Recognizing the Strands and Loops of an Actinomycete ATP-Binding Protein

This site on an ATP-binding protein from Actinomycetes posed a problem of mixed chemistry. Its strands and loops set nonpolar side chains beside charges of both signs and exposed backbone groups, so a helical minibinder had to cover greasy surface while satisfying the polar groups around it.

Target sequence: MGPHGDSDSRAHPPPDGYLTRAGYALDGGPGCISDARHHATAFLDDARAAHHLTVSERARDLTELVVSELVTNALKYAPGPVLMELCVSTESVDVVVWDSDPTVPAALAFDPGRIGRHGMEIVRAVTTGLFVEQEPIGKRITARIALTGAPSLA

Starting binder: SSAEEALRTWRALAFMVLIVHHKLRKAKKAGASDDEIEELKAKIKELLAQARKAAKEYSGTQNAQ

Co-folded model of the target and the binder:
């Protein structure tokens, strides 16, 4: 089986209805958030080309924003390594960020009247789904962004 | 498939990074010795390198066509 043994020009479908996924291990050092945004941009470009997806400019901008906010949040709770997974379907991209602190961000917890983390409130406002799964060793935050949407007002 | 194996490998390594990082954070909070802290940091560095290699193999397999 040579280098061209994978001659299938399309990736096989992911098990959970995702067309493709990618994982990234971020070390939490300088430039980590910028690296994460670059990964997201490259991931969407590759998925668009490989699967002929429509990815609006708004969706690209929101994905970069959400990646920045989720990684920033993870670094604030657990300075050091952050794990990110990007998963795309025909209609949406999921940004999944894992860190080793099980504390749920205030914006995701019901805590009216406290000055919370404004970044996570923005994420909630711009995503079609936002979920937190808490575990004893950490947490996983999943944000779902529609690939097409209304044009943004300038 | 090769892409599915690469993804499973990345996830296993990623989860191990998370576990060791959690241990490191607990050890620091508990005032563990410098030697224990450095050992955990070294384990994280090793696991991160392995996770990045697995992620690169997964990306390359999907893009290789």
């Amino acid at each position: 089986m040579g280098p061209h043994g994978d001659s299938d020009s399309r990736a096989h479908p992911p098990p959970d209805g995702y067309l493709t996924r990618a994982g990234y291990a971020l070390d939490g050092g300088p430039g980590c958030i910028s690296d994460a945004r670059h990964h997201a941009t490259a991931f969407l470009d590759d998925a668009r080309a490989a699967h002929h997806l429509t990815v609006s400019e708004r969706a690209r901008d929101l994905t970069e924003l959400v990646v920045s906010e989720l990684v920033t949040n993870a670094l604030k709770y657990a300075p050091g390594p952050v794990l990110m997974e990007l998963c795309v379907s025909t209609e949406s991209v999921d940004v999944v960020v894992w860190d080793s602190d099980p504390t749920v961000p205030a914006a995701l917890a019901f805590d009216p009247g406290r000055i919370g983390r404004h970044g996570m409130e923005i994420v909630r406002a711009v995503t079609t789904g936002l979920f937190v799964e808490q575990e004893p060793i950490g947490k996983r935050i999943t944000a779902r962004i529609a690939l097409t949407g209304a044009p943004s007002l300038a | 498939s090769s892409a599915e194996e690469a993804l499973r490998t990345w996830r296993a390594l990623a989860f191990m990074v998370l576990i060791v990082h959690h241990k490191l954070r607990k050890a620091k909070k508990a005032g563990a010795s410098d030697d224990e802290i450095e050992e955990l940091k070294a384990k994280i560095k090793e696991l991160l390198a392995q996770a990045r290699k697995a992620a690169k193999e997964y990306s390359g397999t999907q893009n290789a066509q």

All structures were computer models, and every effect on binding was predicted by evaluating them, not measured.

1. The change A14K replaced a first-helix alanine that rested on the target's Leu83. Predicted binding was greatly reduced, and the starting design remained the running best. No reliable pose emerged, probably because a long, charged side chain fitted poorly against the leucine.

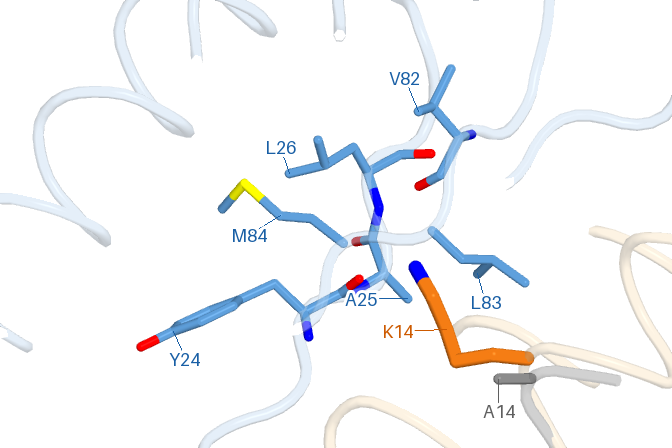
A14K laid onto the earlier pose near target Ala25 and Leu83, with the old side chain gray, the new orange and target residues blue. Throughout, dashed lines are the polar contacts of just the one model drawn; the text counts only contacts that most of the models share.

2. R25D replaced an arginine that hydrogen-bonded to the backbone of target Tyr77 and Ser100, lay against Ala78 and formed a salt bridge with Asp101. The variant ranked far worse. Its placement was uncertain, but aspartate could not donate those hydrogen bonds and would presumably repel Asp101.

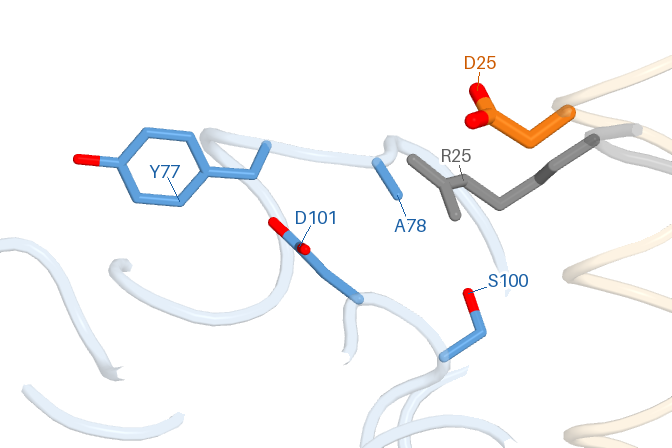
R25D with target Tyr77, Ala78, Ser100 and Asp101.

3. A14K+S59N changed the alanine on target Leu83 and a second-helix serine with no steady contact. Predicted binding again fell sharply, with no dependable pose. Lysine alone had done as much, so this step revealed little about asparagine.

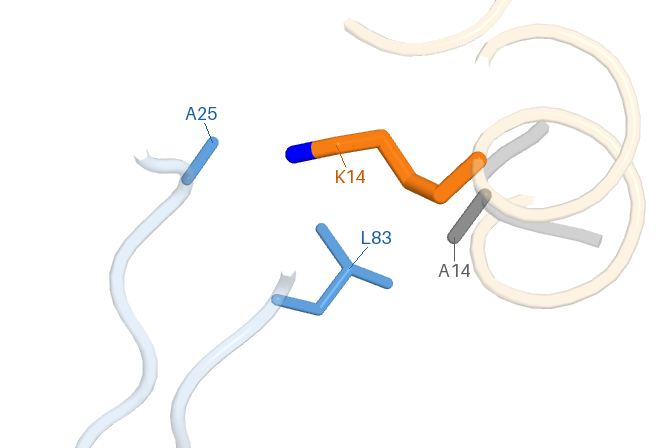
A14K with target Ala25 and Leu83.

4. A14V+H21R changed the same alanine and a histidine that nestled among target Ala78, Gly80 and Pro81, hydrogen-bonding to Ser100 and the Pro79 backbone. The pair ranked far worse and could not be placed convincingly. Either larger side chain might have crowded the interface.

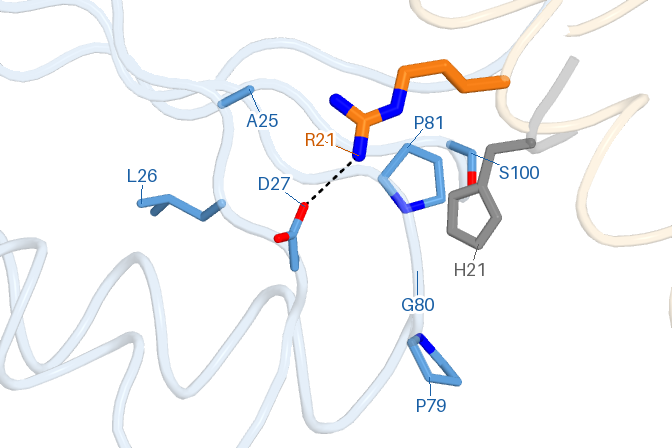
H21R with target Pro79, Gly80, Pro81 and Ser100.

5. L7R+R11H replaced a leucine lying on target Arg21 and an arginine that paired with target Glu85 but also sat near Arg21's like charge. Predicted binding was improved, and this became the running best. The binder's His11 hydrogen-bonded to Glu85 and packed against Trp98, while its Tyr58 traded a bond to the Arg21 backbone for one to Glu85. Histidine may have suited this polar and aromatic spot, but neither change was tested alone, and the new Arg7 itself lay near Arg21.

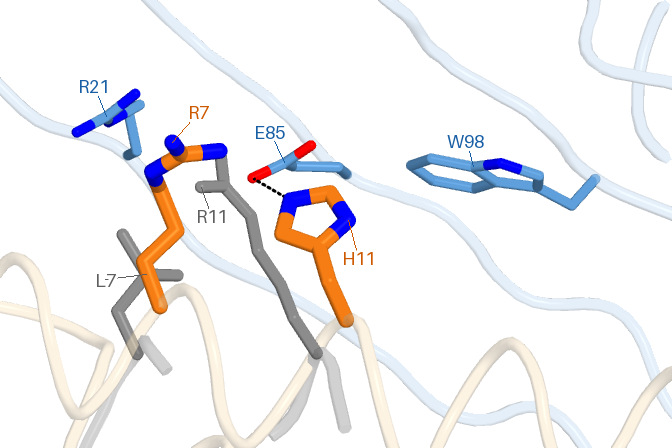
L7R+R11H with target Arg21, Glu85 and Trp98.

6. E4D+A51E changed two residues that only grazed the target, at Arg21 and Ala25 respectively. The result ranked far worse and lacked a reliable pose. Such faint contacts did not explain the loss, though a glutamate at position 51 might have had too little room.

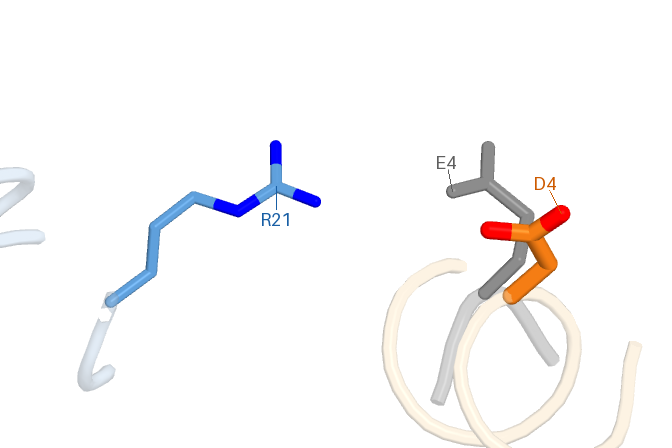
E4D laid onto the earlier pose beside target Arg21.

7. Q62D replaced a glutamine near the binder's end that touched target Thr20. Predicted binding was essentially unchanged, and the change was not kept. Aspartate found no steady partner, suggesting that this peripheral contact contributed little.

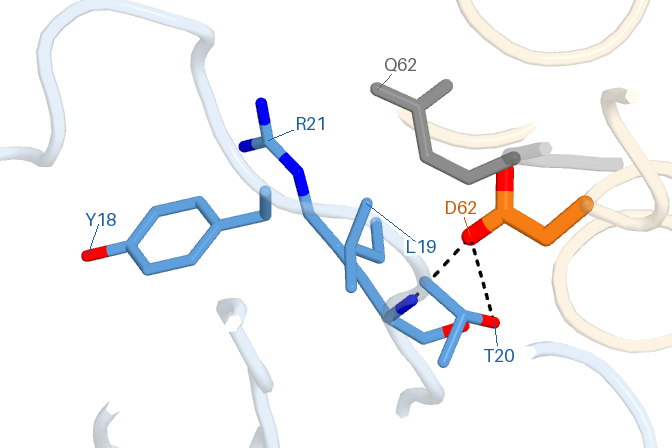
Q62D with target Thr20 and Arg21.

8. A14L put a larger nonpolar residue in place of the alanine on target Leu83. It ranked far worse. Leucine reached both Leu83 and Trp98, but the binder's Trp10 and Leu18 lost Leu83, and its His11 lost the bond to Glu85. The extra bulk apparently displaced its neighbors, pointing to size as a limit here even without charge.

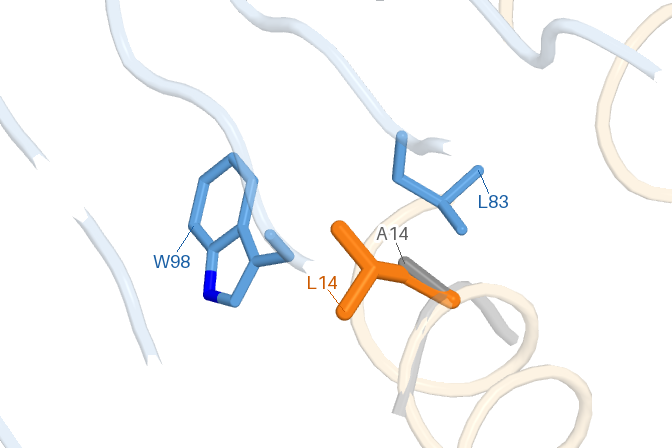
A14L with target Leu83 and Trp98.

9. L48V+R52E altered the second helix, where leucine touched target Asp27 and Pro81 and arginine hydrogen-bonded to the target's Ala25 backbone. Predicted binding was greatly reduced. Valine kept only Pro81, and glutamate lay on Ala25 without the hydrogen bond. Shorter reach, the lost donor or a negative charge near Asp27 could each have contributed.

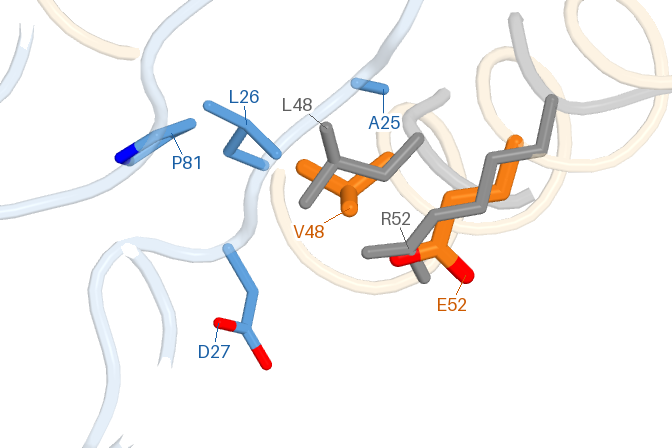
L48V+R52E with target Ala25, Asp27 and Pro81.

10. R25F placed an aromatic ring where arginine had engaged target Asp101 and the backbone of Tyr77 and Ser100. The variant ranked far worse. Phenylalanine made no steady contact, and the binder's Trp10 and Val17 came away from target Leu83. Together with step 2, this suggested a need for arginine's charge and hydrogen-bond donors that bulk could not meet.

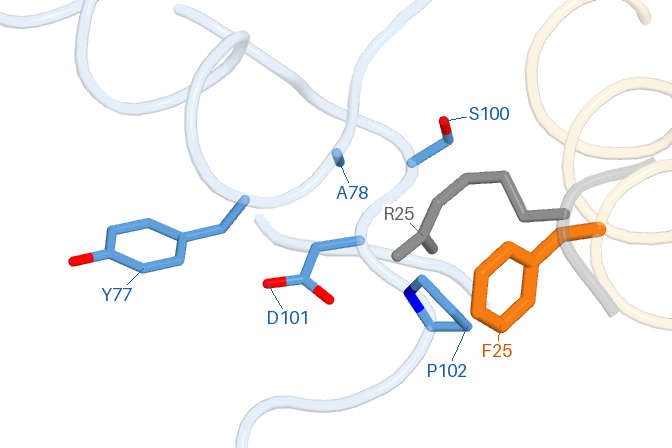
R25F with target Tyr77, Ser100 and Asp101.

11. S59N changed a serine that, in the running best, just brushed target Arg21, Ala22 and Gly23. Predicted binding was improved, and the change was carried forward. Asparagine packed on Ala22 and hydrogen-bonded to the Gly23 backbone, its longer amide side chain apparently reaching a strand that serine could not engage well. Any such benefit in step 3 had presumably been masked by the lysine.

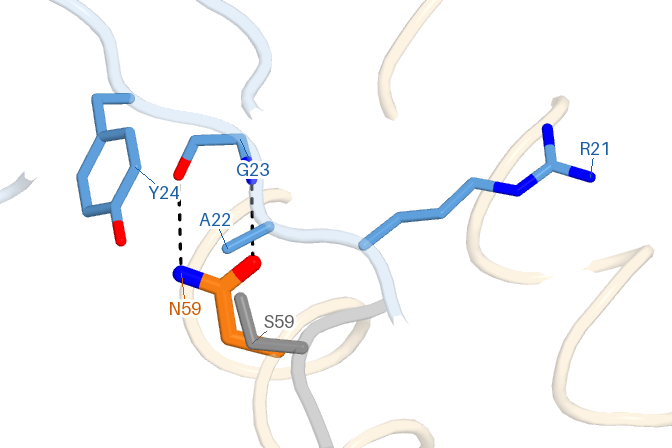
S59N with target Arg21, Ala22, Gly23 and Tyr24.

12. R7F replaced an arginine that lay against target Arg21 and by now formed a salt bridge with Glu85. The variant ranked about the same, so arginine stayed. Phenylalanine still packed on Arg21, but the salt bridge vanished, and the binder's Tyr58 lost its contacts with Gly23 and Glu85. Relief of the like-charge repulsion may have offset these losses.

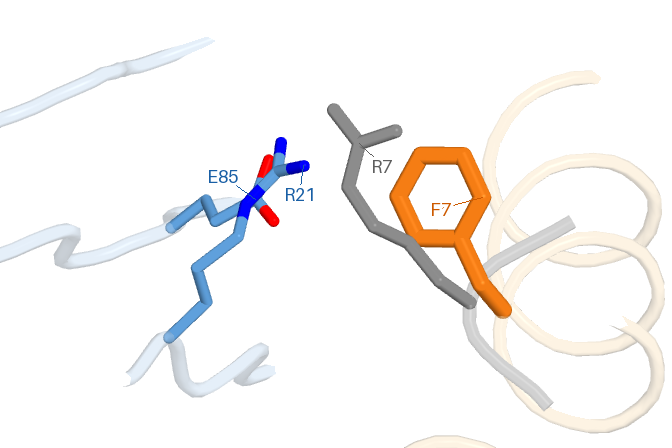
R7F with target Arg21 and Glu85.

13. R7F+L18E paired that change with replacement of a leucine seated on target Leu83, Trp98, Asp99 and Ser100. Predicted binding dropped steeply, and no trustworthy pose remained. Since R7F alone had been neutral, glutamate was the likely cause, burying a charge against largely nonpolar surface.

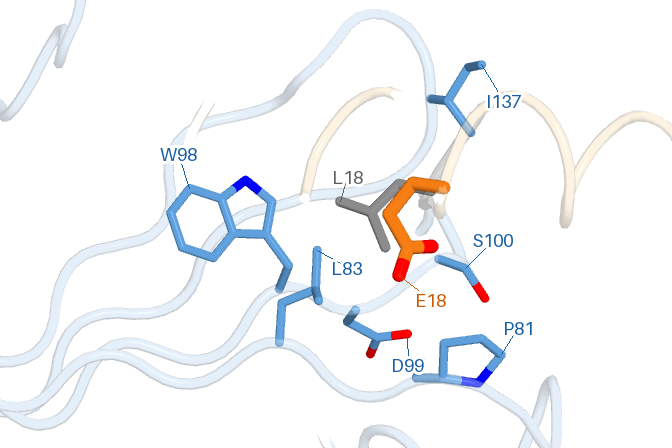
L18E with target Leu83, Trp98, Asp99 and Ser100.

14. H21N replaced the histidine that fitted the target's Ala78 to Pro81 loop and bonded to Ser100. Predicted binding was about unchanged, and histidine was retained. Asparagine preserved the hydrogen bonds to Ser100 and the Pro79 backbone, along with packing on Pro81, although the binder's His11 and Arg25 shed some contacts. An amide could apparently do the ring's essential polar work.

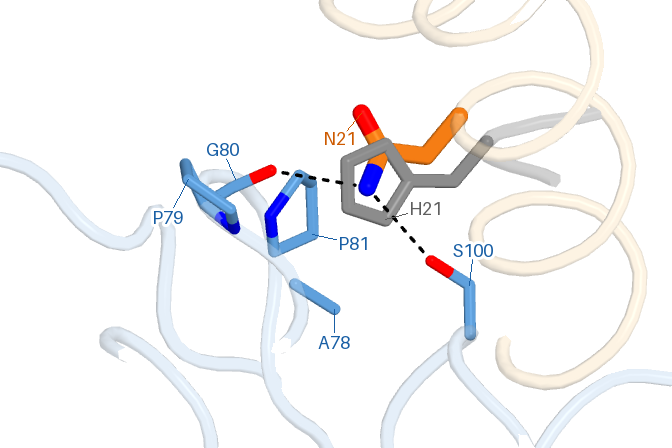
H21N with target Pro79, Pro81 and Ser100.

15. A14I+L18A enlarged the alanine on target Leu83 and shrank the leucine spanning Leu83 and Trp98 to Ser100. The combination ranked far worse. Isoleucine touched Leu83 and Trp98, the new alanine touched only Ile137, and the binder's His22 lost its bond to the Ser100 backbone. Moving bulk one helical turn evidently did not preserve the fit, though the two effects could not be separated.

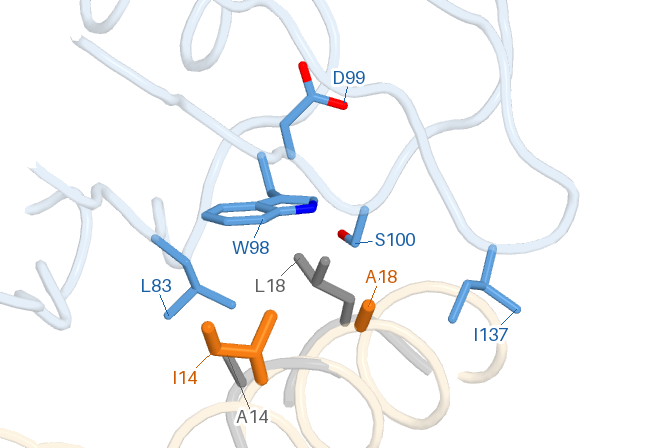
A14I+L18A with target Leu83, Trp98, Ser100 and Ile137.

16. V17W+A51F introduced aromatic rings where valine touched target Pro81 and alanine skimmed target Ala25. Predicted binding was greatly reduced. Without a credible pose the cause stayed uncertain, but either ring may have been too large for the space between the proteins.

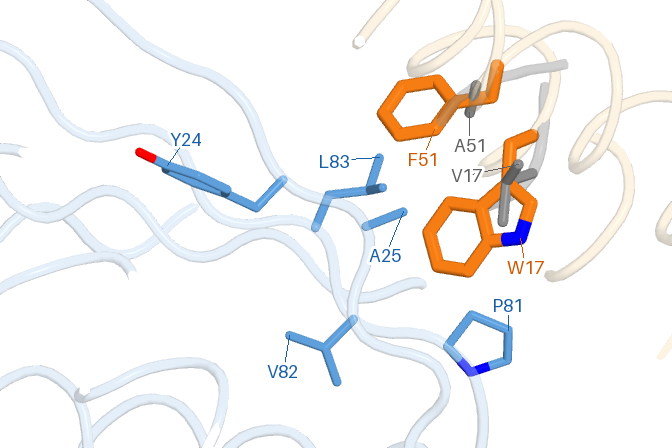
V17W+A51F with target Tyr24, Ala25, Pro81 and Leu83.

The best design overall came from step 11 and carried L7R+R11H+S59N. It ranked far better than the start, with a confidently predicted interface.

Final binder: SSAEEARRTWHALAFMVLIVHHKLRKAKKAGASDDEIEELKAKIKELLAQARKAAKEYNGTQNAQ

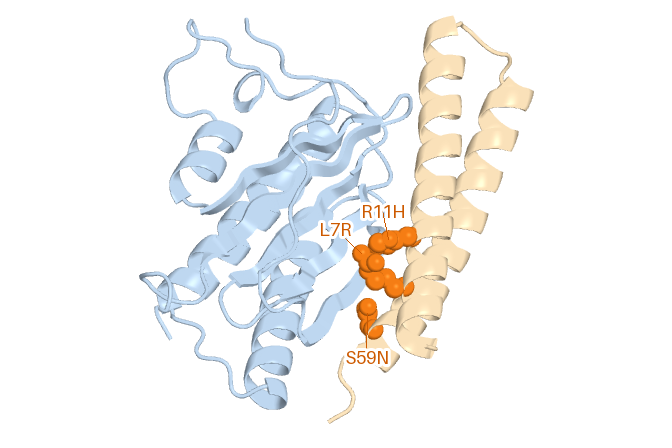
The final complex, with the target pale blue, the binder pale orange and side chains differing from the start as orange spheres.

The predictions favored a closely fitted nonpolar center on target Leu83 and Trp98, with a small alanine at binder position 14 and leucine at 18. The binder's Trp10 and Val17 flanked this center, and its Phe15 and His22 met target Ile137, though none of these four was tested alone.

Around the center, the models favored hydrogen bonds, often to the target's backbone. This meant arginine at binder position 25 for Asp101 and the nearby loop, histidine or asparagine at 21 for Pro79 and Ser100, and asparagine at 59 for Gly23. Histidine at 11, facing target Glu85 and Trp98, was favored together with arginine at 7, where phenylalanine served about as well. Leucine at 48 and arginine at 52 were preferred as a pair near target Asp27, while position 62 tolerated aspartate.

The predictions argued against enlarging binder position 14, burying charge at 18, or trading the arginine at 25 for an acid or an aromatic ring. More tentatively, since the evidence came from paired changes, they also disfavored greater bulk at 17 and 51.